User: A phenylalanine of my target, molybdenum cofactor biosynthesis protein B from Bacillus cereus, lies against the only tryptophan of a 75-residue minibinder.

Target: MSVTEHKKQAPKEVRCKIVTISDTRTEETDKSGQLLHELLKEAGHKVTSYEIVKDDKESIQQAVLAGYHKEDVDVVLTNGGTGITKRDVTIEAVSALLDKEIVGFGELFRMISYLEDIGSSAMLSRAIGGTIGRKVVFSMPGSSGAVRLAMNKLILPELGHITFELHRQ

Starting binder: GELDKMTPKELRAELKGIMEDAQAFYKRIRERYEKEKAENSKDADFDKFQAELFESWLATLQEIFDELLKKRFGH

Computed backbone of the complex, before any changes:
């Protein structure tokens, strides 16, 4: 079945968990998490779980796995903790959970970020996508610019296709 | 930004380099799929999916290039 045919057969409503990784944000101050809610709703998807967790490996992994274990979650989207400092542990934490990486997502994110958002500073921005069982996880930086870019250019256009394909396999 | 200071020739060269890098990723994904298919590996279905996904993302990247050139130089 072609990519176009898979998109035609994809579920129209994808159920998502949002995980914001921050030591300091609250639900009221979590601008990038609020933006994720808005973008998903505008695309016809549903947020069935939302969580803010600290910048530590175990907390990030527990939040992602909690999403994986919920029957009403198809996709986990994390934002934050993706830089290159000592406290930025999201990529390592999430990577350790993945059954398979969706290769090239982070590289394309950086290319597009370079072109449209932050220029050469894009080399310092990390992102990852991959699968746990039949569910997908995407991790992106915690700025509104990064969220708009990853969601509008890479994730949302393909989200129905991704979830359809994982259920088929 | 850095792109705003480029001539049309410089910007086209930069975008060409980025696309070549992205196509090199696609080539590696495609080669892994073809090897797994030839070996009847159970991973072949996932790698086919990855190749299809990356191909869609290459199309997105090309659209971004076209818009950037149009906005910058009217092309």
């Amino acid at each position: 079945m072609s990519v176009t045919e898979h998109k035609k057969q994809a579920p129209k409503e994808v159920r998502c968990k949002i995980v914001t990784i921050s030591d300091t944000r609250t639900e009221e101050t979590d601008k990038s998490g609020q933006l994720l809610h808005e973008l998903l709703k505008e695309a016809g998807h549903k947020v069935t779980s939302y969580e803010i967790v600290k910048d530590d490996k175990e907390s990030i992994q527990q939040a992602v796995l909690a999403g994986y274990h919920k029957e009403d979650v198809d996709v986990v989207l994390t934002n934050g903790g993706t830089g290159i400092t000592k406290r930025d542990v999201t990529i390592e934490a999430v990577s350790a959970l993945l059954d398979k990486e969706i290769v090239g997502f982070g590289e394309l994110f950086r290319m597009i970020s370079y072109l449209e958002d932050i220029g050469s500073s894009a080399m310092l921005s990390r992102a990852i996508g991959g699968t746990i069982g039949r569910k997908v996880v995407f991790s992106m930086p915690g700025s509104s610019g990064a969220v708009r870019l990853a969601m509008n250019k890479l994730i949302l256009p393909e989200l129905g296709h991704i979830t359809f394909e994982l259920h088929r396999q | 930004g850095e792109l705003d200071k480029m001539t049309p020739k410089e910007l086209r060269a930069e975008l060409k380099g980025i696309m070549e890098d992205a196509q090199a990723f696609y080539k590696r994904i495609r080669e892994r799929y073809e090897k797994e298919k030839a070996e009847n590996s159970k991973d072949a279905d996932f790698d086919k999916f990855q190749a299809e996904l990356f191909e869609s993302w290459l199309a997105t990247l090309q659209e971004i290039f076209d818009e950037l050139l149009k906005k910058r130089f009217g092309h």

How do they fit together?

Model: The binder presents two helices, with Trp57 of the second settled among target Ile102, Phe105, Leu108 and Leu154. All structures and binding effects here are computed, not measured.

User: Binder Leu53, in helix 2, touches target Glu158 and Ile162. Say whether L53K hurts or helps predicted binding.

Model: It hurts greatly, so the start remains the current lead. Lysine keeps both contacts and forms a salt bridge with Glu158, but placing a charge beside nonpolar Ile162 may cost more than that returns.

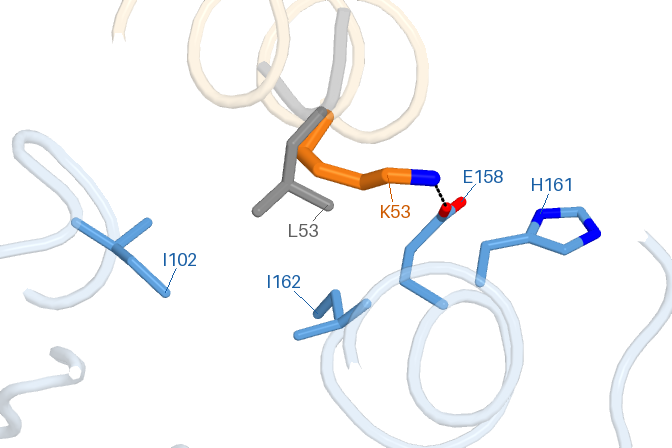
L53K near target Ile102, Glu158, His161 and Ile162, with the old side chain gray, the new orange and target residues blue. Each close-up shows one of several predicted models, with close polar atoms joined by dashes; a bond that most other predictions lack is treated as absent in the text.

User: Binder loop residue Glu2 hydrogen-bonds to target Ser120, and Gln50, near Leu53 in helix 2, to the backbone of target Val103. Would E2T+Q50F+L53Y be preferred over the current lead?

Model: No, the lead is predicted to bind far better. The variant finds no reliable placement on the target, so contacts cannot explain the loss or single out a substitution.

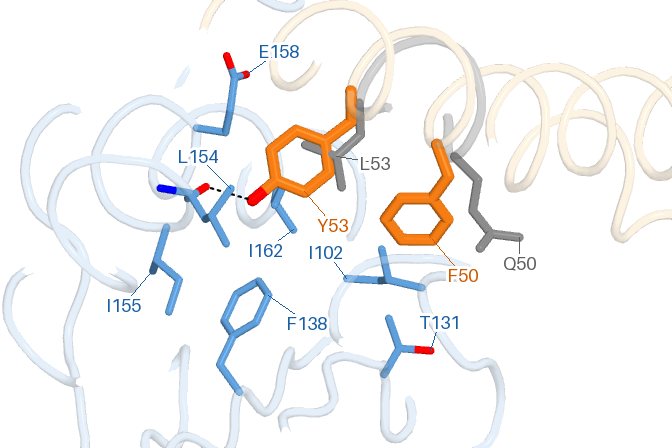
Q50F and L53Y, with target residues including Ile102, Glu158 and Ile162.

User: Tell me whether Q50N, shortening that partner of target Val103, leaves binding better or worse.

Model: Better, by prediction, and it becomes the current lead. Asparagine keeps the backbone hydrogen bond and adds packing against target Ile102 and Val103, suggesting that the shorter amide fits this loop more snugly.

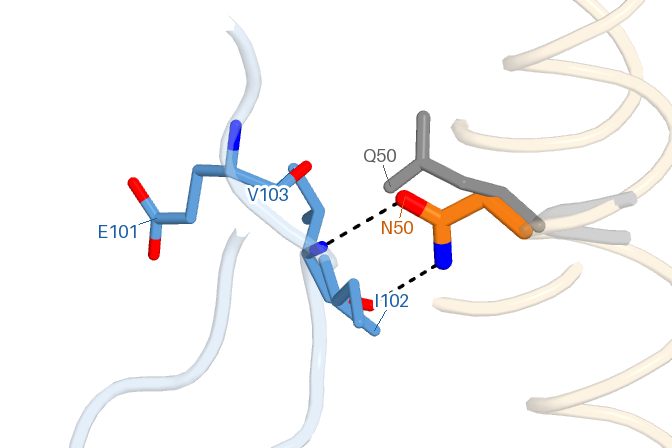
Q50N beside target Glu101, Ile102 and Val103.

User: Binder Phe25, in helix 1, now meets target Val103, Gly104 and Glu107. Which direction does binding move with F25I?

Model: Upward in the model, so F25I is carried forward. Isoleucine retains only the Glu107 contact. A smaller side chain may sit more comfortably, though the contacts alone do not explain the gain.

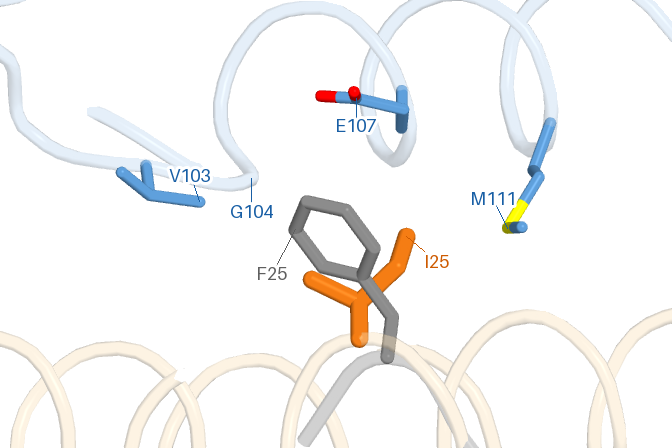
F25I with target Val103, Gly104, Glu107 and Met111.

User: In helix 2, binder Phe46 touches target Lys100, Glu101 and Ile102, and binder Ile64 touches target Ile112, Glu116 and Lys153. My colleague thinks F46W+N50L+I64Q, which also replaces the new asparagine, binds more poorly. Is that true?

Model: Yes, the prediction agrees, and the lead stands. Trp46 trades target Glu101 for Thr131, Leu50 loses the backbone hydrogen bond, and Gln64 bonds to Glu116 and Lys153 but leaves Ile112. Any of these could contribute.

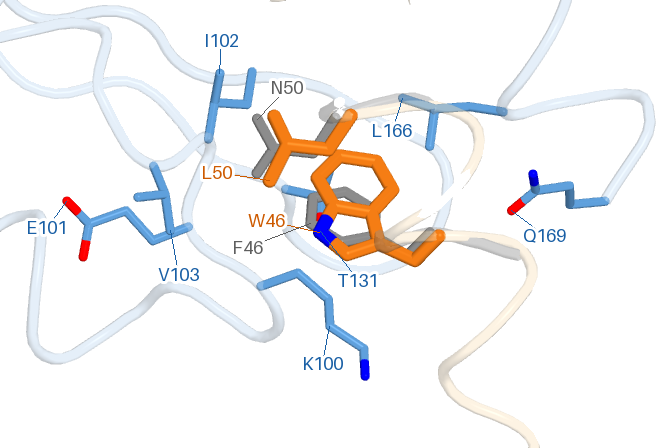
F46W and N50L, with target residues including Lys100, Ile102, Val103 and Thr131.

User: Binder Leu15, in helix 1, grazes target Leu115. Does L15W hurt or help?

Model: Neither, as computed, so leucine stays. Tryptophan rests against Leu115 while binder Phe65 loses that contact, perhaps an even exchange.

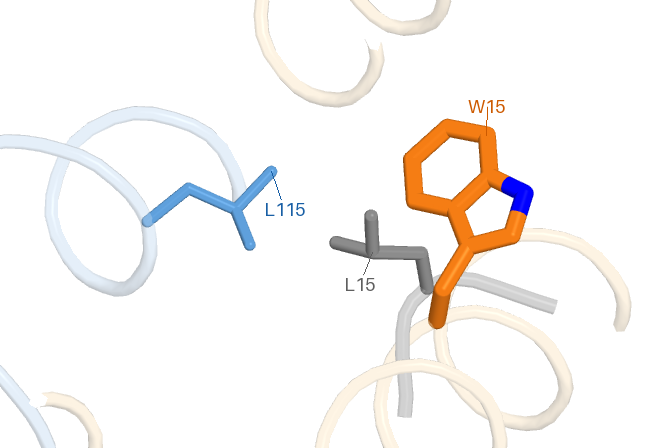
L15W beside target Leu115.

User: Binder Phe54, in helix 2, lies against target Gly104 and Leu108. Would F54M be preferred?

Model: No, neither version is predicted to bind better, and Phe54 remains. Methionine reaches the same residues, so a flexible nonpolar chain apparently serves as well as the ring.

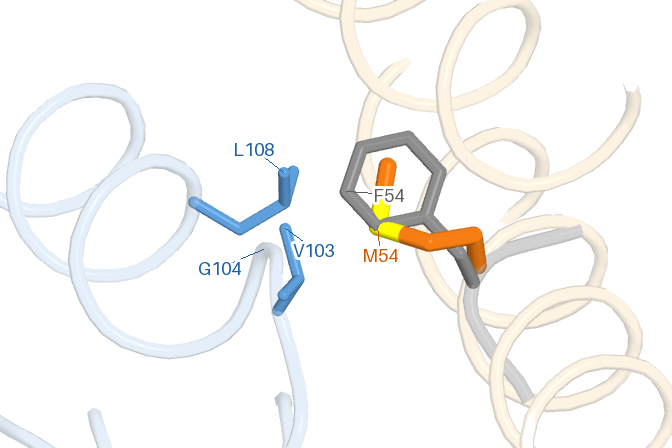
F54M with target Val103, Gly104 and Leu108.

User: Binder Gly1, in the opening loop, and Asp47, in helix 2, lack steady target contacts, while binder Phe49 touches target His161, Ile162 and Glu165. Does G1N+D47Y+F49L leave binding better or worse?

Model: Slightly better in the prediction, and all three enter the current lead. Asn1 brushes target Tyr114 and Gly119, Tyr47 brushes target Lys100, and Leu49 keeps His161 and Glu165. This trial cannot assign the small gain to any one substitution.

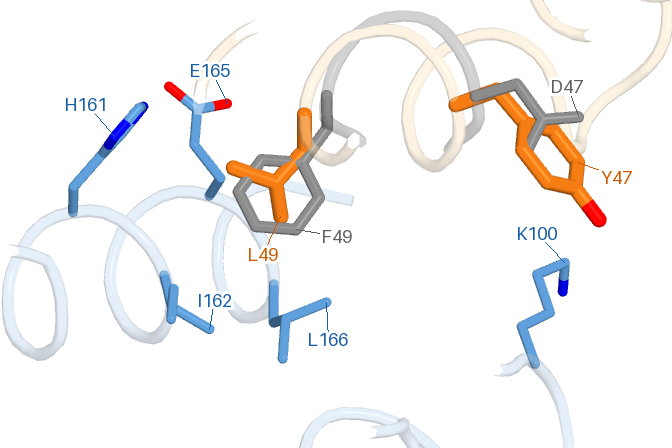
D47Y and F49L, with target residues including Lys100, His161 and Glu165.

User: Given those faint contacts of binder Asn1, which way does binding move with N1Q?

Model: Predicted binding stays flat, so Asn1 is kept. Glutamine hydrogen-bonds to the backbone of target Ser120, but binder Glu2 loses its bonds to that serine, which may cancel the benefit.

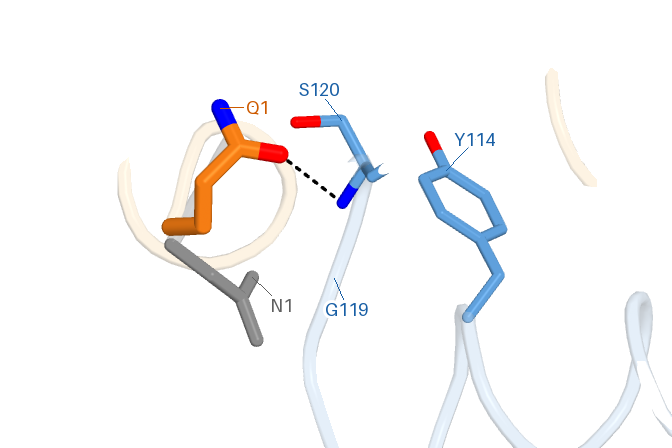
N1Q near target Tyr114, Gly119 and Ser120.

User: Binder Ser56, in helix 2, hydrogen-bonds to target Glu158. Does S56G weaken binding, as my colleague suspects?

Model: No, modelled binding is comparable, and the lead is unchanged. Glycine hardly reaches Glu158, suggesting that this hydrogen bond adds little.

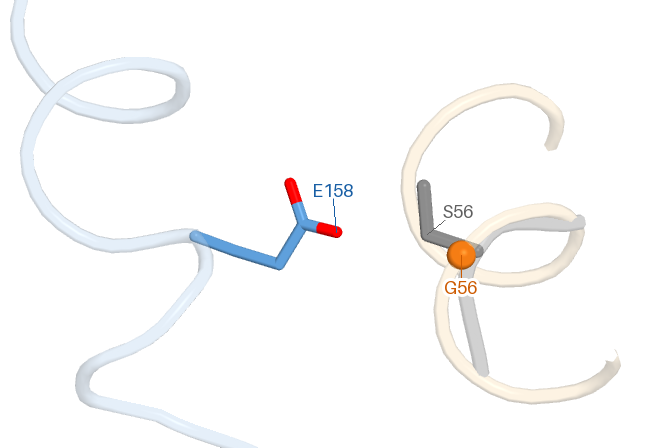
S56G beside target Glu158.

User: Along binder helix 2, Asn50 bonds to target Val103, Glu52 bonds to target His161, and Thr60 touches target Lys153. Say whether N50L+E52D+T60I hurts or helps.

Model: It hurts predicted binding and is set aside. Leu50 touches only target Ile102, Asp52 leaves His161 for target Val3, and Ile60 stays against Lys153. Losing two hydrogen bonds is a plausible cause, though neither loss is isolated.

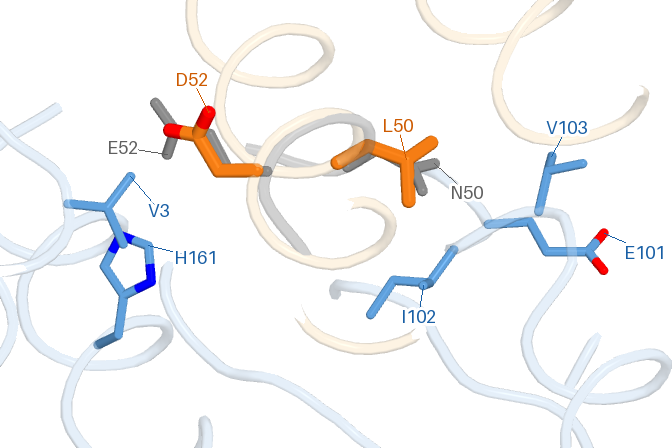
N50L and E52D, with target residues including Val3, Ile102, Val103 and His161.

User: Binder Phe65, in helix 2, leans on target Leu115. Would F65M be preferred?

Model: No, expected binding is about equal, so Phe65 stays. Methionine also meets Leu115, probably supplying similar nonpolar contact.

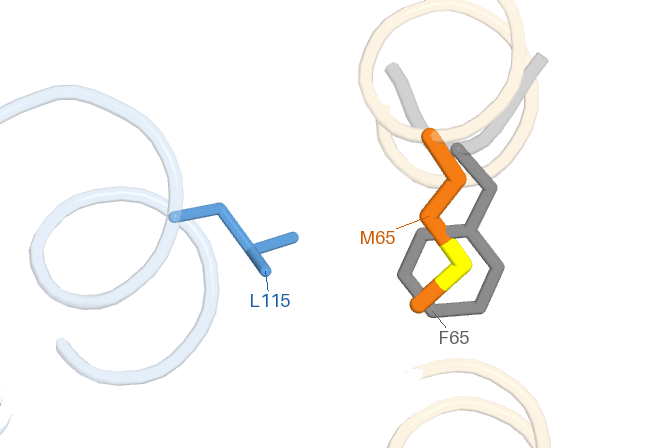
F65M beside target Leu115.

User: Binder Leu53 now touches target Ile102, Glu158 and Ile162, while binder Asn50 and Phe65 keep their partners. Is binding better or worse with N50T+L53I+F65I?

Model: Neither, by prediction, and the lead holds. Ile53 keeps Glu158 and Ile162, Thr50 only skims target Ile102 and Val103, and Ile65 scarcely meets target Leu115. New packing by binder Leu49 and Leu68 may compensate, so the Val103 hydrogen bond appears dispensable in this combination.

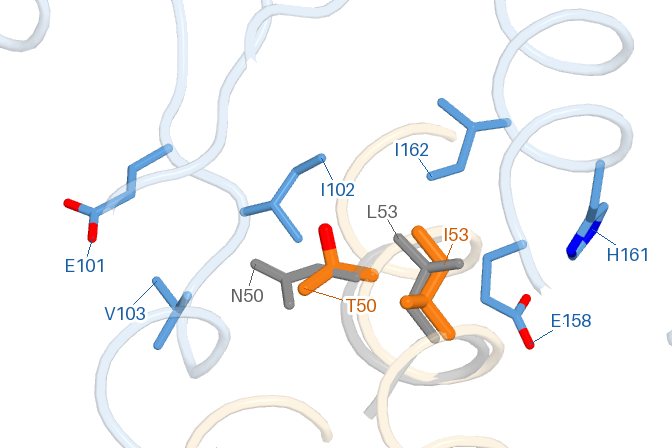
N50T and L53I, with target residues including Ile102, Val103, Glu158 and Ile162.

User: Binder Arg28, in helix 1, lightly contacts target Val103 and Glu107. Where does binding move with R28V?

Model: Nowhere in the model, so Arg28 remains. Valine makes no lasting target contact, and the arginine probably contributes little.

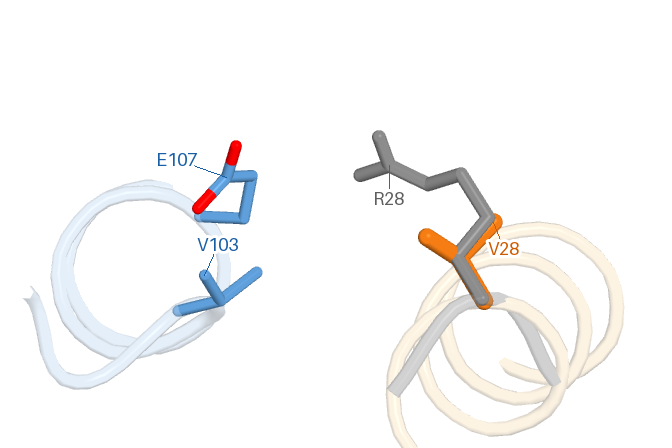
R28V near target Val103 and Glu107.

User: Which design ranks best overall, and what does this target want?

Model: The best carries G1N+F25I+D47Y+F49L+Q50N. It is predicted to bind far better than the start, with a confidently modelled interface.

Final binder: NELDKMTPKELRAELKGIMEDAQAIYKRIRERYEKEKAENSKDADFYKLNAELFESWLATLQEIFDELLKKRFGH

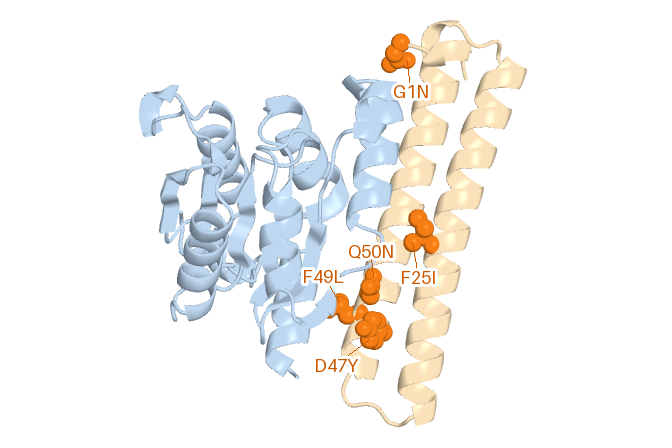
The final complex, with the target pale blue, the binder pale orange and side chains that differ from the start as orange spheres.

The predictions favor a nonpolar core. Binder Trp57, Phe54 and Leu53 cover target Ile102, Phe105, Leu108 and Ile162, while binder Ile18, Ala22, Ile64 and Phe65 cover the target helix from Met111 to Leu115. At the rim, binder Glu14 bonds to target Tyr114 and binder Asp43 pairs with target Lys100. Their importance, like that of Trp57, Ile18 and Ala22, is inferred from contacts alone.

On the binder, the clearest preferences are asparagine over glutamine at 50, facing the target's loop backbone, and isoleucine over phenylalanine at 25. Methionine is tolerated at 54 or 65, and the single substitutions at 1, 15, 28 and 56 change little. The predictions favor an aliphatic side chain at 53 and argue against lysine there. They also caution against leucine at 50 and aromatic rings at 50 and 53, although that evidence comes only from combined substitutions.